Fitting a minibinder to a GAF domain

A protein surface that mixes oily and polar groups poses two chemical problems at once. A binder has to shield the hydrocarbon from water, and it has to offer new partners to any polar groups it covers along the way. Our target, a GAF domain-containing protein from Pseudomonadota, presents such a surface, made of helices, strands and the loops between them.

The target sequence is MTRDVDLSGAISAGNPDFLFQILQDELEAPLNLRIFSCSVFDLPGATSRRIFTNRPDIYPLSGRKPIVENRWTRIVLDQGEAFVANTLAEISEVFPDHELIGSVGCGSVINLPVTCAGRFLGTVNMLSAPGEYTEDKVRLAGEKVWLAQVGFMLNALRDVQS

The starting design, a 93-residue minibinder, is MKFKKIDRMRTDEELEEFLKELFKKFFGDEETAKKEAKEFKKFLKGLNPEQKDFFKEEVTKYYKIFEKLDDEEVYGIIMLYIKFFRKILSPKQ

The predicted pose of the binder on its target:
Amino acid sequence: MTRDVDLSGAISAGNPDFLFQILQDELEAPLNLRIFSCSVFDLPGATSRRIFTNRPDIYPLSGRKPIVENRWTRIVLDQGEAFVANTLAEISEVFPDHELIGSVGCGSVINLPVTCAGRFLGTVNMLSAPGEYTEDKVRLAGEKVWLAQVGFMLNALRDVQS
Amino acid sequence: MKFKKIDRMRTDEELEEFLKELFKKFFGDEETAKKEAKEFKKFLKGLNPEQKDFFKEEVTKYYKIFEKLDDEEVYGIIMLYIKFFRKILSPKQ
Repeated sequence: MTRDVDLSGAISAGNPDFLFQILQDELEAPLNLRIFSCSVFDLPGATSRRIFTNRPDIYPLSGRKPIVENRWTRIVLDQGEAFVANTLAEISEVFPDHELIGSVGCGSVINLPVTCAGRFLGTVNMLSAPGEYTEDKVRLAGEKVWLAQVGFMLNALRDVQS
Repeated sequence: MKFKKIDRMRTDEELEEFLKELFKKFFGDEETAKKEAKEFKKFLKGLNPEQKDFFKEEVTKYYKIFEKLDDEEVYGIIMLYIKFFRKILSPKQ
């Protein structure tokens, strides 16, 4: 069964989950996605929060968590560049939960920063088996990340209105 | 939705022309498109130069994707950008 979500309808509903779901659906086969999530960041307040996940049993939605600075935050948050790793060894250098990642058969990750007009909005986080994320797949994910940009804008607007 | 080829929007005039073409295609009525373009002109006038450059960059960055979407989808995304810039990036306070 195929998810058939009308993009115009998703935007008018004002629910970012529809945009994140469309993105997940488009990337699932080509990226062999196992885990997909989206996180927002409050950089002045130094916190992050997972707001969308396809595996709540592994990576649940979360409250605000402190940002712990490391090489990952310098790449993704400070430089605005994708973080890509294809082995658990690489992942263990920056992810405290690397044992959980390995326990579910994952060993590759893409974290894509998403911005709008110079403002950092959040990240799209994708995990799969070791060795999965070649340069071509990272480029493909980047070509579709605008869907997440729409989702993050909807989320920001929803937060202001509530 | 098809637009004139634009590799990068460099001027306010290029952005205004893009918006006019979008509204003409979406509304199909030149008078209504002119009214909506005037409202976008007011919006652009309210941005500082840095915000204006960022808005043009965002439209340019996703221009090729917009060509693959139908008119209503592109209109919805552009209206969302405008609302986001007004309420999040450039609040009146």

All the structures and binding effects here come from calculation, and none has been measured in a lab.

The binder meets the target mainly through its third and fourth helices. In each round, a script makes one or more replacements in the working design, the best version so far, and the result is compared with it.

Round 1 tries F84N, which the calculation strongly disfavors. The binder's Phe84, on the fourth helix, lies against the target's Cys116, Leu121, Met153 and Ala156. With asparagine there, the complex has no reliable predicted arrangement. A small polar amide is probably a poor substitute for a broad ring among these nonpolar neighbors.

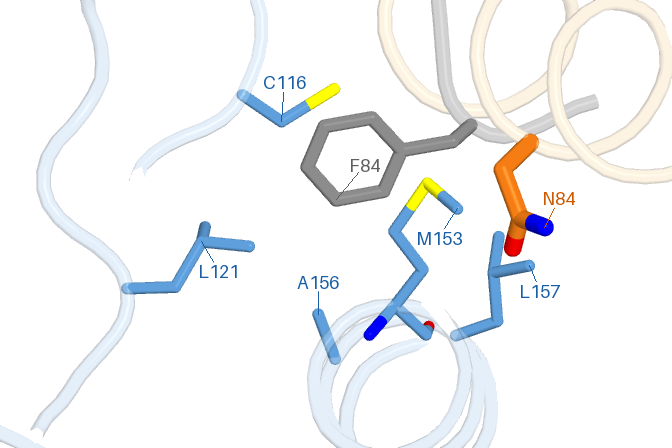
F84N laid onto the earlier design's pose, with the old side chain gray, the new one orange, and target residues Cys116, Leu121, Met153, Ala156 and Leu157 blue. Dashes in these pictures mark polar contacts in a single prediction; the text counts only contacts that most of the models share.

Round 2 makes I65V, and the calculation is indifferent. Ile65, on the binder's third helix, touches the target's Trp146, and valine does too, although the binder's Tyr62 loses touch with the target's Gln149. A slightly shorter branched side chain seems sufficient here. The working design stays as it is.

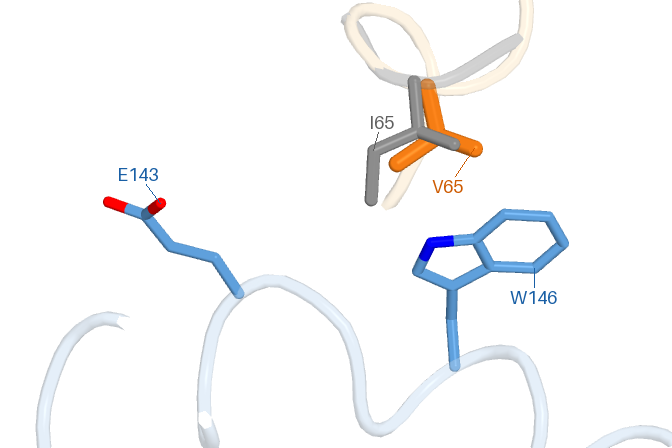
I65V beside the target's Glu143 and Trp146.

F84L, in round 3, is heavily disfavored. Leucine keeps the oily character of phenylalanine, yet no dependable placement of the binder emerges. Hydrophobicity alone is apparently not enough for the patch around the target's Leu121 and Met153, so the ring's size or flat shape may matter too.

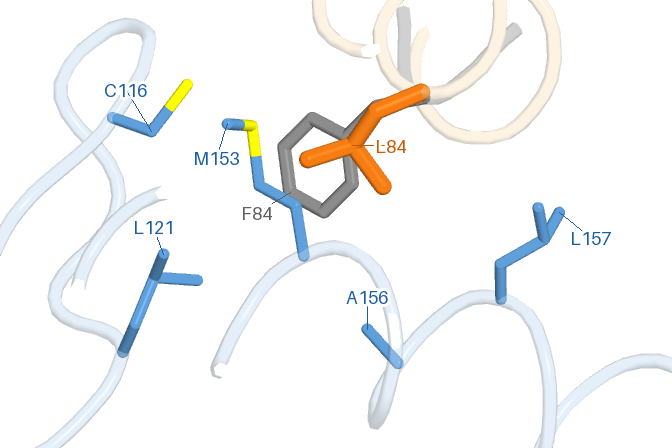
F84L with the target's Cys116, Leu121, Met153, Ala156 and Leu157.

Round 4 combines L69R and Y81P, a pair strongly disfavored by the calculation. The binder's Leu69, in a loop, normally contacts the target's Leu7 and Trp146. Its Tyr81, on the fourth helix, rests against the target's Cys116, Gln149 and Met153 and hydrogen-bonds to that glutamine. The variant cannot be placed with confidence. A charge at an oily contact and a proline inside a helix are both plausible causes, and this round cannot separate them.

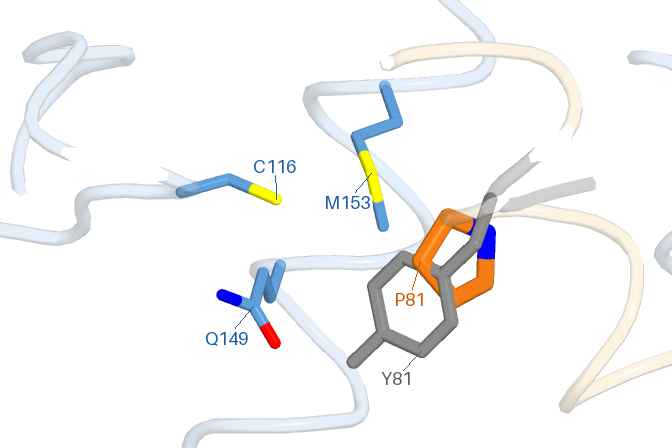
Y81P near the target's Cys116, Gln149 and Met153.

In round 5, G76Q and I88L together are neither favored nor disfavored. Both lie on the fourth helix. Where glycine only grazed the target's Ile11, glutamine settles against Ile11 and Ser8 and hydrogen-bonds to Ser8 and Ser12. The binder's Tyr62 and Glu72 also gain hydrogen bonds. Meanwhile Leu88 keeps a backbone hydrogen bond to the target's Arg119 but gives up isoleucine's snug contact with Arg119, Ala156, Leu157 and Val160. Gains and losses may cancel, and neither replacement is kept.

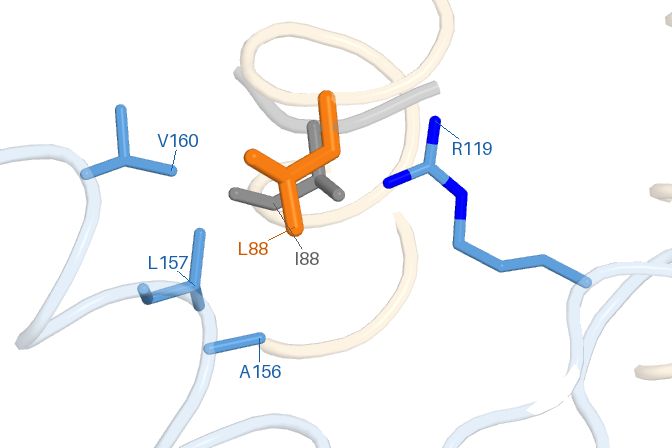
I88L with the target's Arg119, Ala156, Leu157 and Val160.

Round 6 tests F84H, which the calculation disfavors by a wide margin. Histidine offers a flat aromatic ring, but a smaller, more polar one, and the position of the binder again becomes uncertain. Aromatic character by itself does not seem to reproduce phenylalanine's fit against the target's Cys116, Leu121 and Met153.

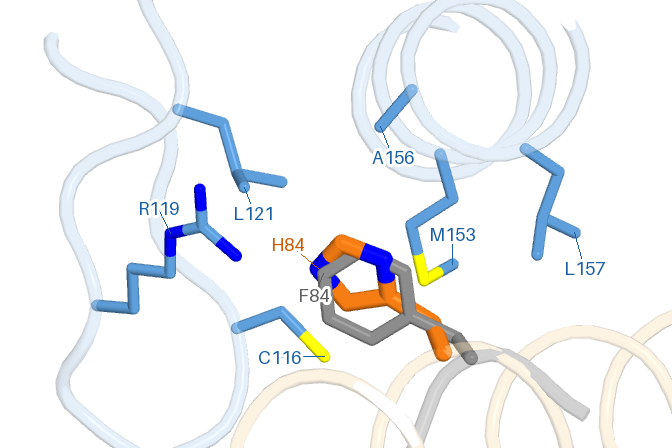
F84H among the target's Cys116, Arg119, Leu121, Met153, Ala156 and Leu157.

I65W follows in round 7 and is disfavored. The new tryptophan still meets the target's Trp146 and also reaches its Met1. The binder's Tyr62 loses contact with the target's Gln149, but that happened harmlessly with valine, so the contacts do not explain the decline. The position may simply suit a compact side chain better.

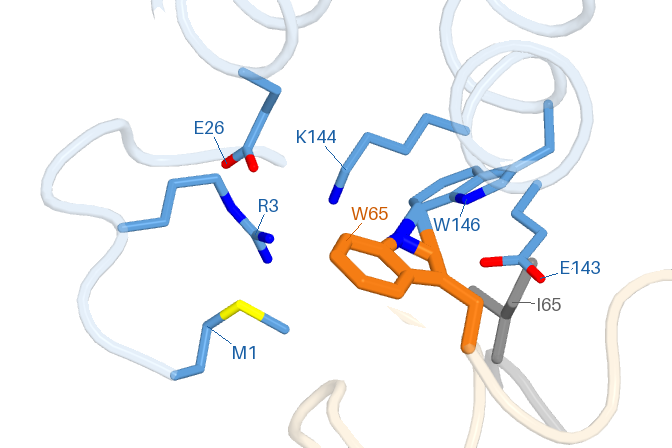
I65W with the target's Met1, Arg3, Glu26, Glu143, Lys144 and Trp146.

Round 8 pairs L69I with Y81A, and the calculation strongly disfavors the result. No trustworthy model of the complex appears, even with an oily residue at 69 and a helix-friendly one at 81. Losing tyrosine's ring and its hydrogen bond to the target's Gln149 could account for both this round and round 4, but the binder's Leu69 changes each time too, so the cause stays open.

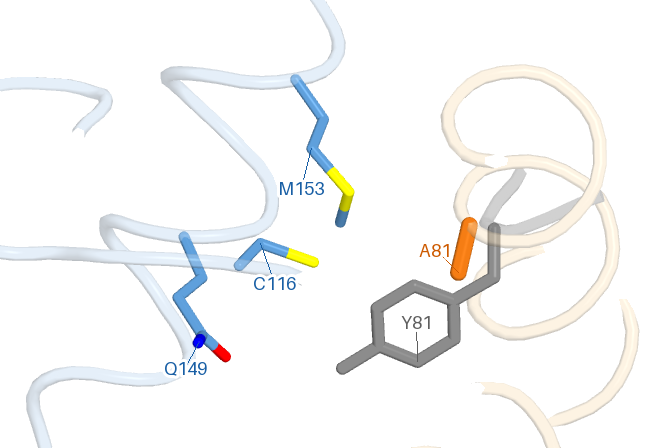
Y81A near the target's Cys116, Gln149 and Met153.

Round 9 makes F54A, which is favored by the calculation. Phe54, on the binder's third helix, touches only the target's Ala117, and alanine preserves that contact. The contacts give no clear reason for the gain. Perhaps the ring is more bulk than this spot beside a target loop needs, and alanine also suits a helix well. F54A joins the working design.

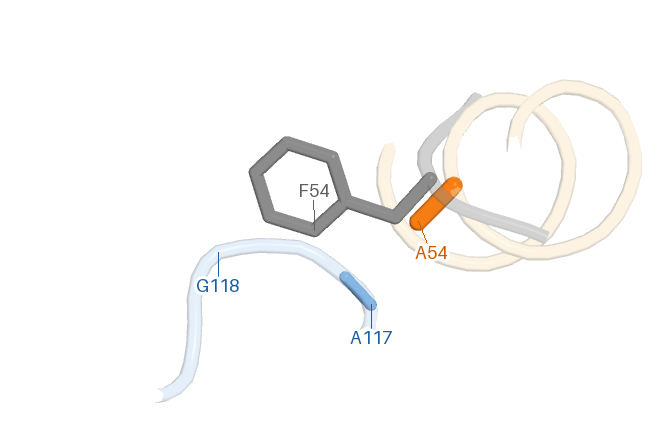
F54A beside the target's Ala117 and Gly118.

F84K and I88L come together in round 10 and are sharply disfavored. Beforehand, the binder's Phe84 covers the target's Cys116, Leu121 and Met153, while its Ile88 meets the target's Arg119, Ala156, Leu157 and Val160. Afterward, the binder has no convincing placement. A charged lysine in the nonpolar patch is the likelier culprit given the earlier rounds, though neither replacement is tested alone.

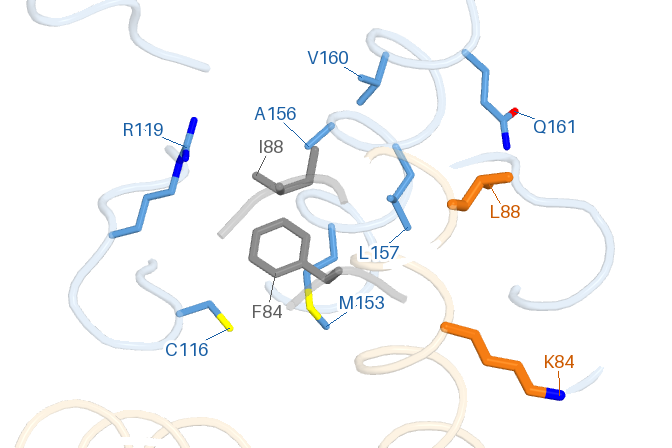
F84K and I88L laid onto the earlier design's pose, with the target's Cys116, Arg119, Met153, Ala156, Leu157, Val160 and Gln161.

Round 11 brings E58R and L89A, which the calculation disfavors. Glu58, on the binder's third helix, lies against the target's Cys116 and Ala117 and hydrogen-bonds to the Ala117 backbone and to Gln149. Arginine makes neither bond and only brushes Gln149. At the end of the fourth helix, alanine leaves just a glancing touch where Leu89 leaned on the target's Arg119. The binder's Ala54, Tyr62 and Leu69 lose contacts too, suggesting a wider loosening that either replacement could cause.

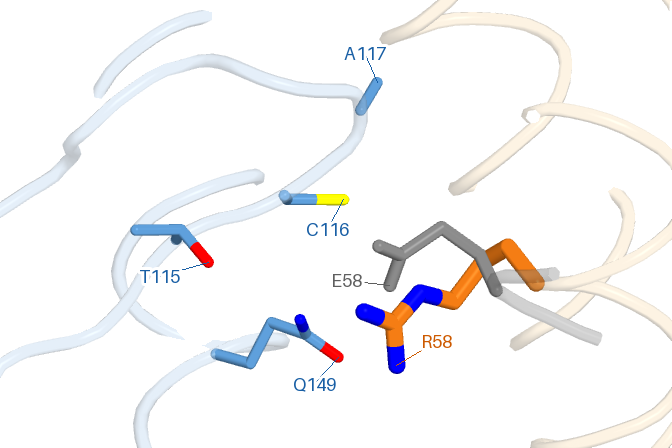
E58R with the target's Thr115, Cys116, Ala117 and Gln149.

In round 12, F84S is disfavored by the calculation. Serine hardly reaches the target's Met153 and Leu157, the ring's contacts with Cys116 and Leu121 vanish, and the binder's Ile88 parts from the target's Val160. The patch is probably left poorly covered. The penalty is milder than in the other rounds at this position, for reasons the contacts do not reveal.

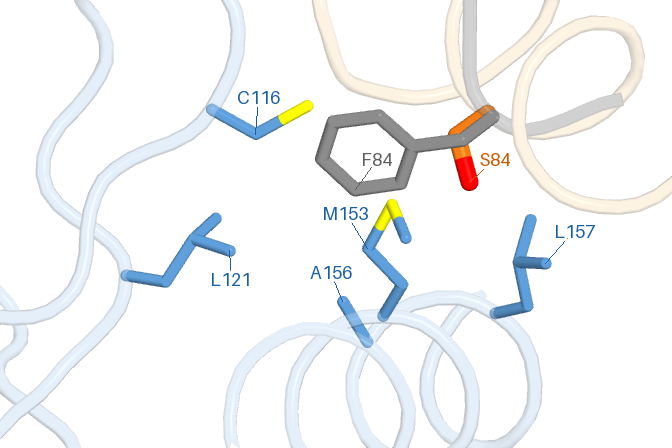
F84S with the target's Cys116, Leu121, Met153, Ala156 and Leu157.

Round 13 tries E73D, and the calculation shows no real preference. Like glutamate, aspartate on the binder's fourth helix touches the target's Leu7. It adds hydrogen bonds to the target's Ser8, but also sits near the like charge of Asp6, which may offset them. The working design keeps Glu73.

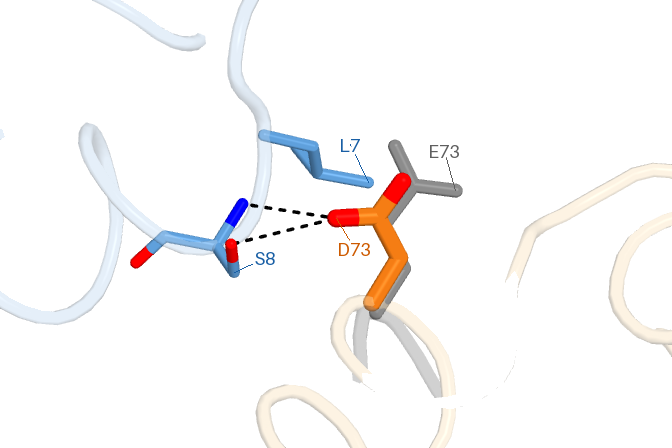
E73D next to the target's Leu7 and Ser8.

Round 14 combines Y62F and L89I, and the calculation favors the pair. On the third helix, Phe62 keeps tyrosine's contact with the target's Trp146 and drops the one with Gln149. Ile89 retains leucine's contact with the target's Arg119 and adds Ala117, against which the binder's Glu58 no longer rests. Shedding a hydroxyl beside tryptophan could help, as could a closer fit at 89, but neither can be credited separately. Both enter the working design.

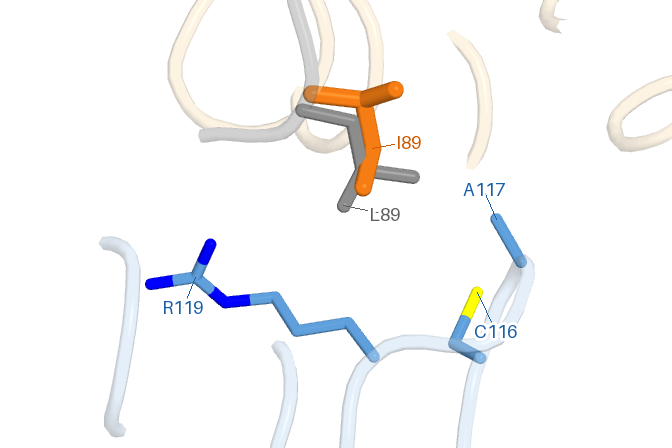
L89I with the target's Cys116, Ala117 and Arg119.

K87W, in round 15, is disfavored. Lys87, on the fourth helix, touches the target's Leu157, while tryptophan spreads across Arg119, Ala156, Leu157 and Val160. However, the binder's Ile88 loses the target's Ala156 and Val160, and its Ile89 loses Ala117. The large ring appears to displace its neighbors from surface they already cover.

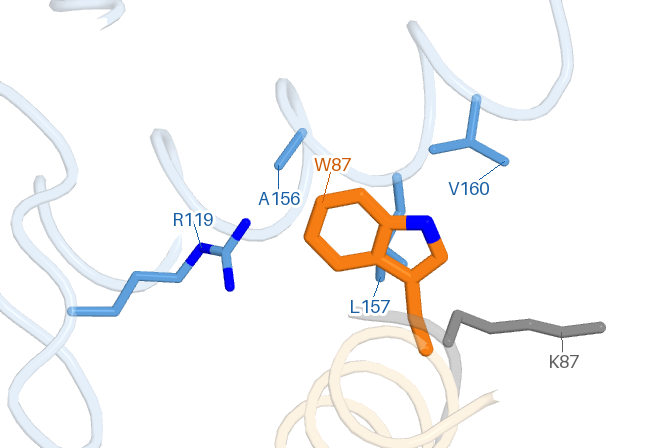
K87W against the target's Arg119, Ala156, Leu157 and Val160.

Round 16 makes Q93N, which leaves the calculation essentially unmoved. Neither amide at the binder's tail has a lasting contact with the target, so little change is expected. The replacement is not kept.

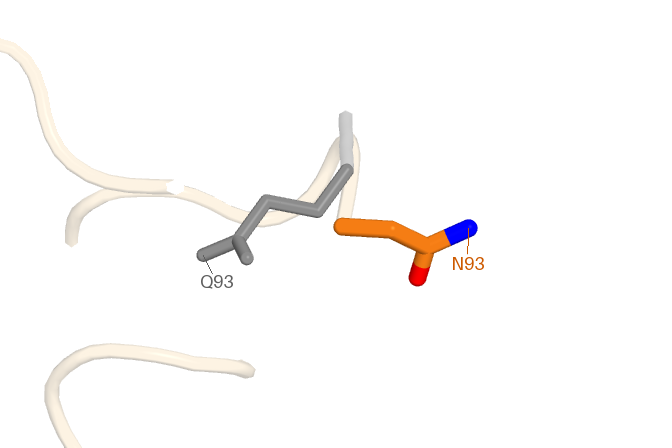
Q93N, with no target residue close enough to be drawn.

The best design overall comes from round 14 and carries F54A, Y62F and L89I. The calculation strongly favors it over the start, and its interface is predicted with confidence.

Its sequence is MKFKKIDRMRTDEELEEFLKELFKKFFGDEETAKKEAKEFKKFLKGLNPEQKDAFKEEVTKFYKIFEKLDDEEVYGIIMLYIKFFRKIISPKQ

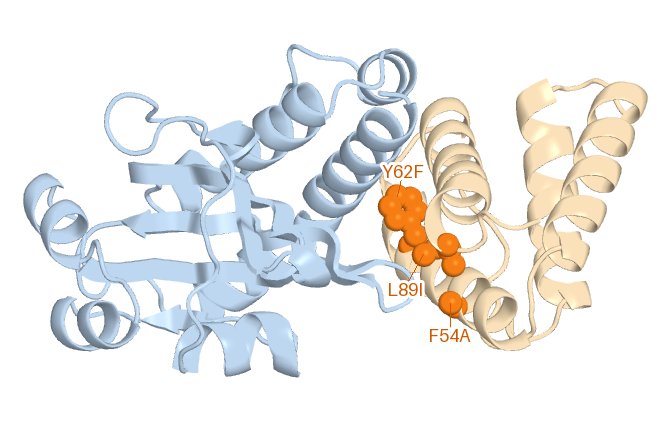
The whole final complex, with the target pale blue, the binder pale orange and the side chains that differ from the start shown as orange spheres.

For this target, the predictions favor a nonpolar fourth-helix face centered on the binder's Phe84, which covers the target's Cys116, Leu121 and Met153 and is preferred to every substitute tried. The binder's Leu80, never varied, and Ile88 extend that face along the target helix. Tyr81 and Glu58 supply hydrogen bonds to the target's Gln149, and Glu58 another to the Ala117 backbone. Both look worth keeping, as does Leu69, though all were changed only in pairs.

Around the target's Trp146, the predictions favor an aromatic ring at binder position 62 and a compact branched side chain at 65. Beside the target's Ala117, they favor alanine at 54 and, in combination with Phe62, isoleucine at 89. Either acid serves at 73. What they advise against is replacing the central phenylalanine, stripping the groups that bond to the target's Gln149, or adding tryptophan at 65 or 87, where reaching more of the target comes with weaker predicted binding.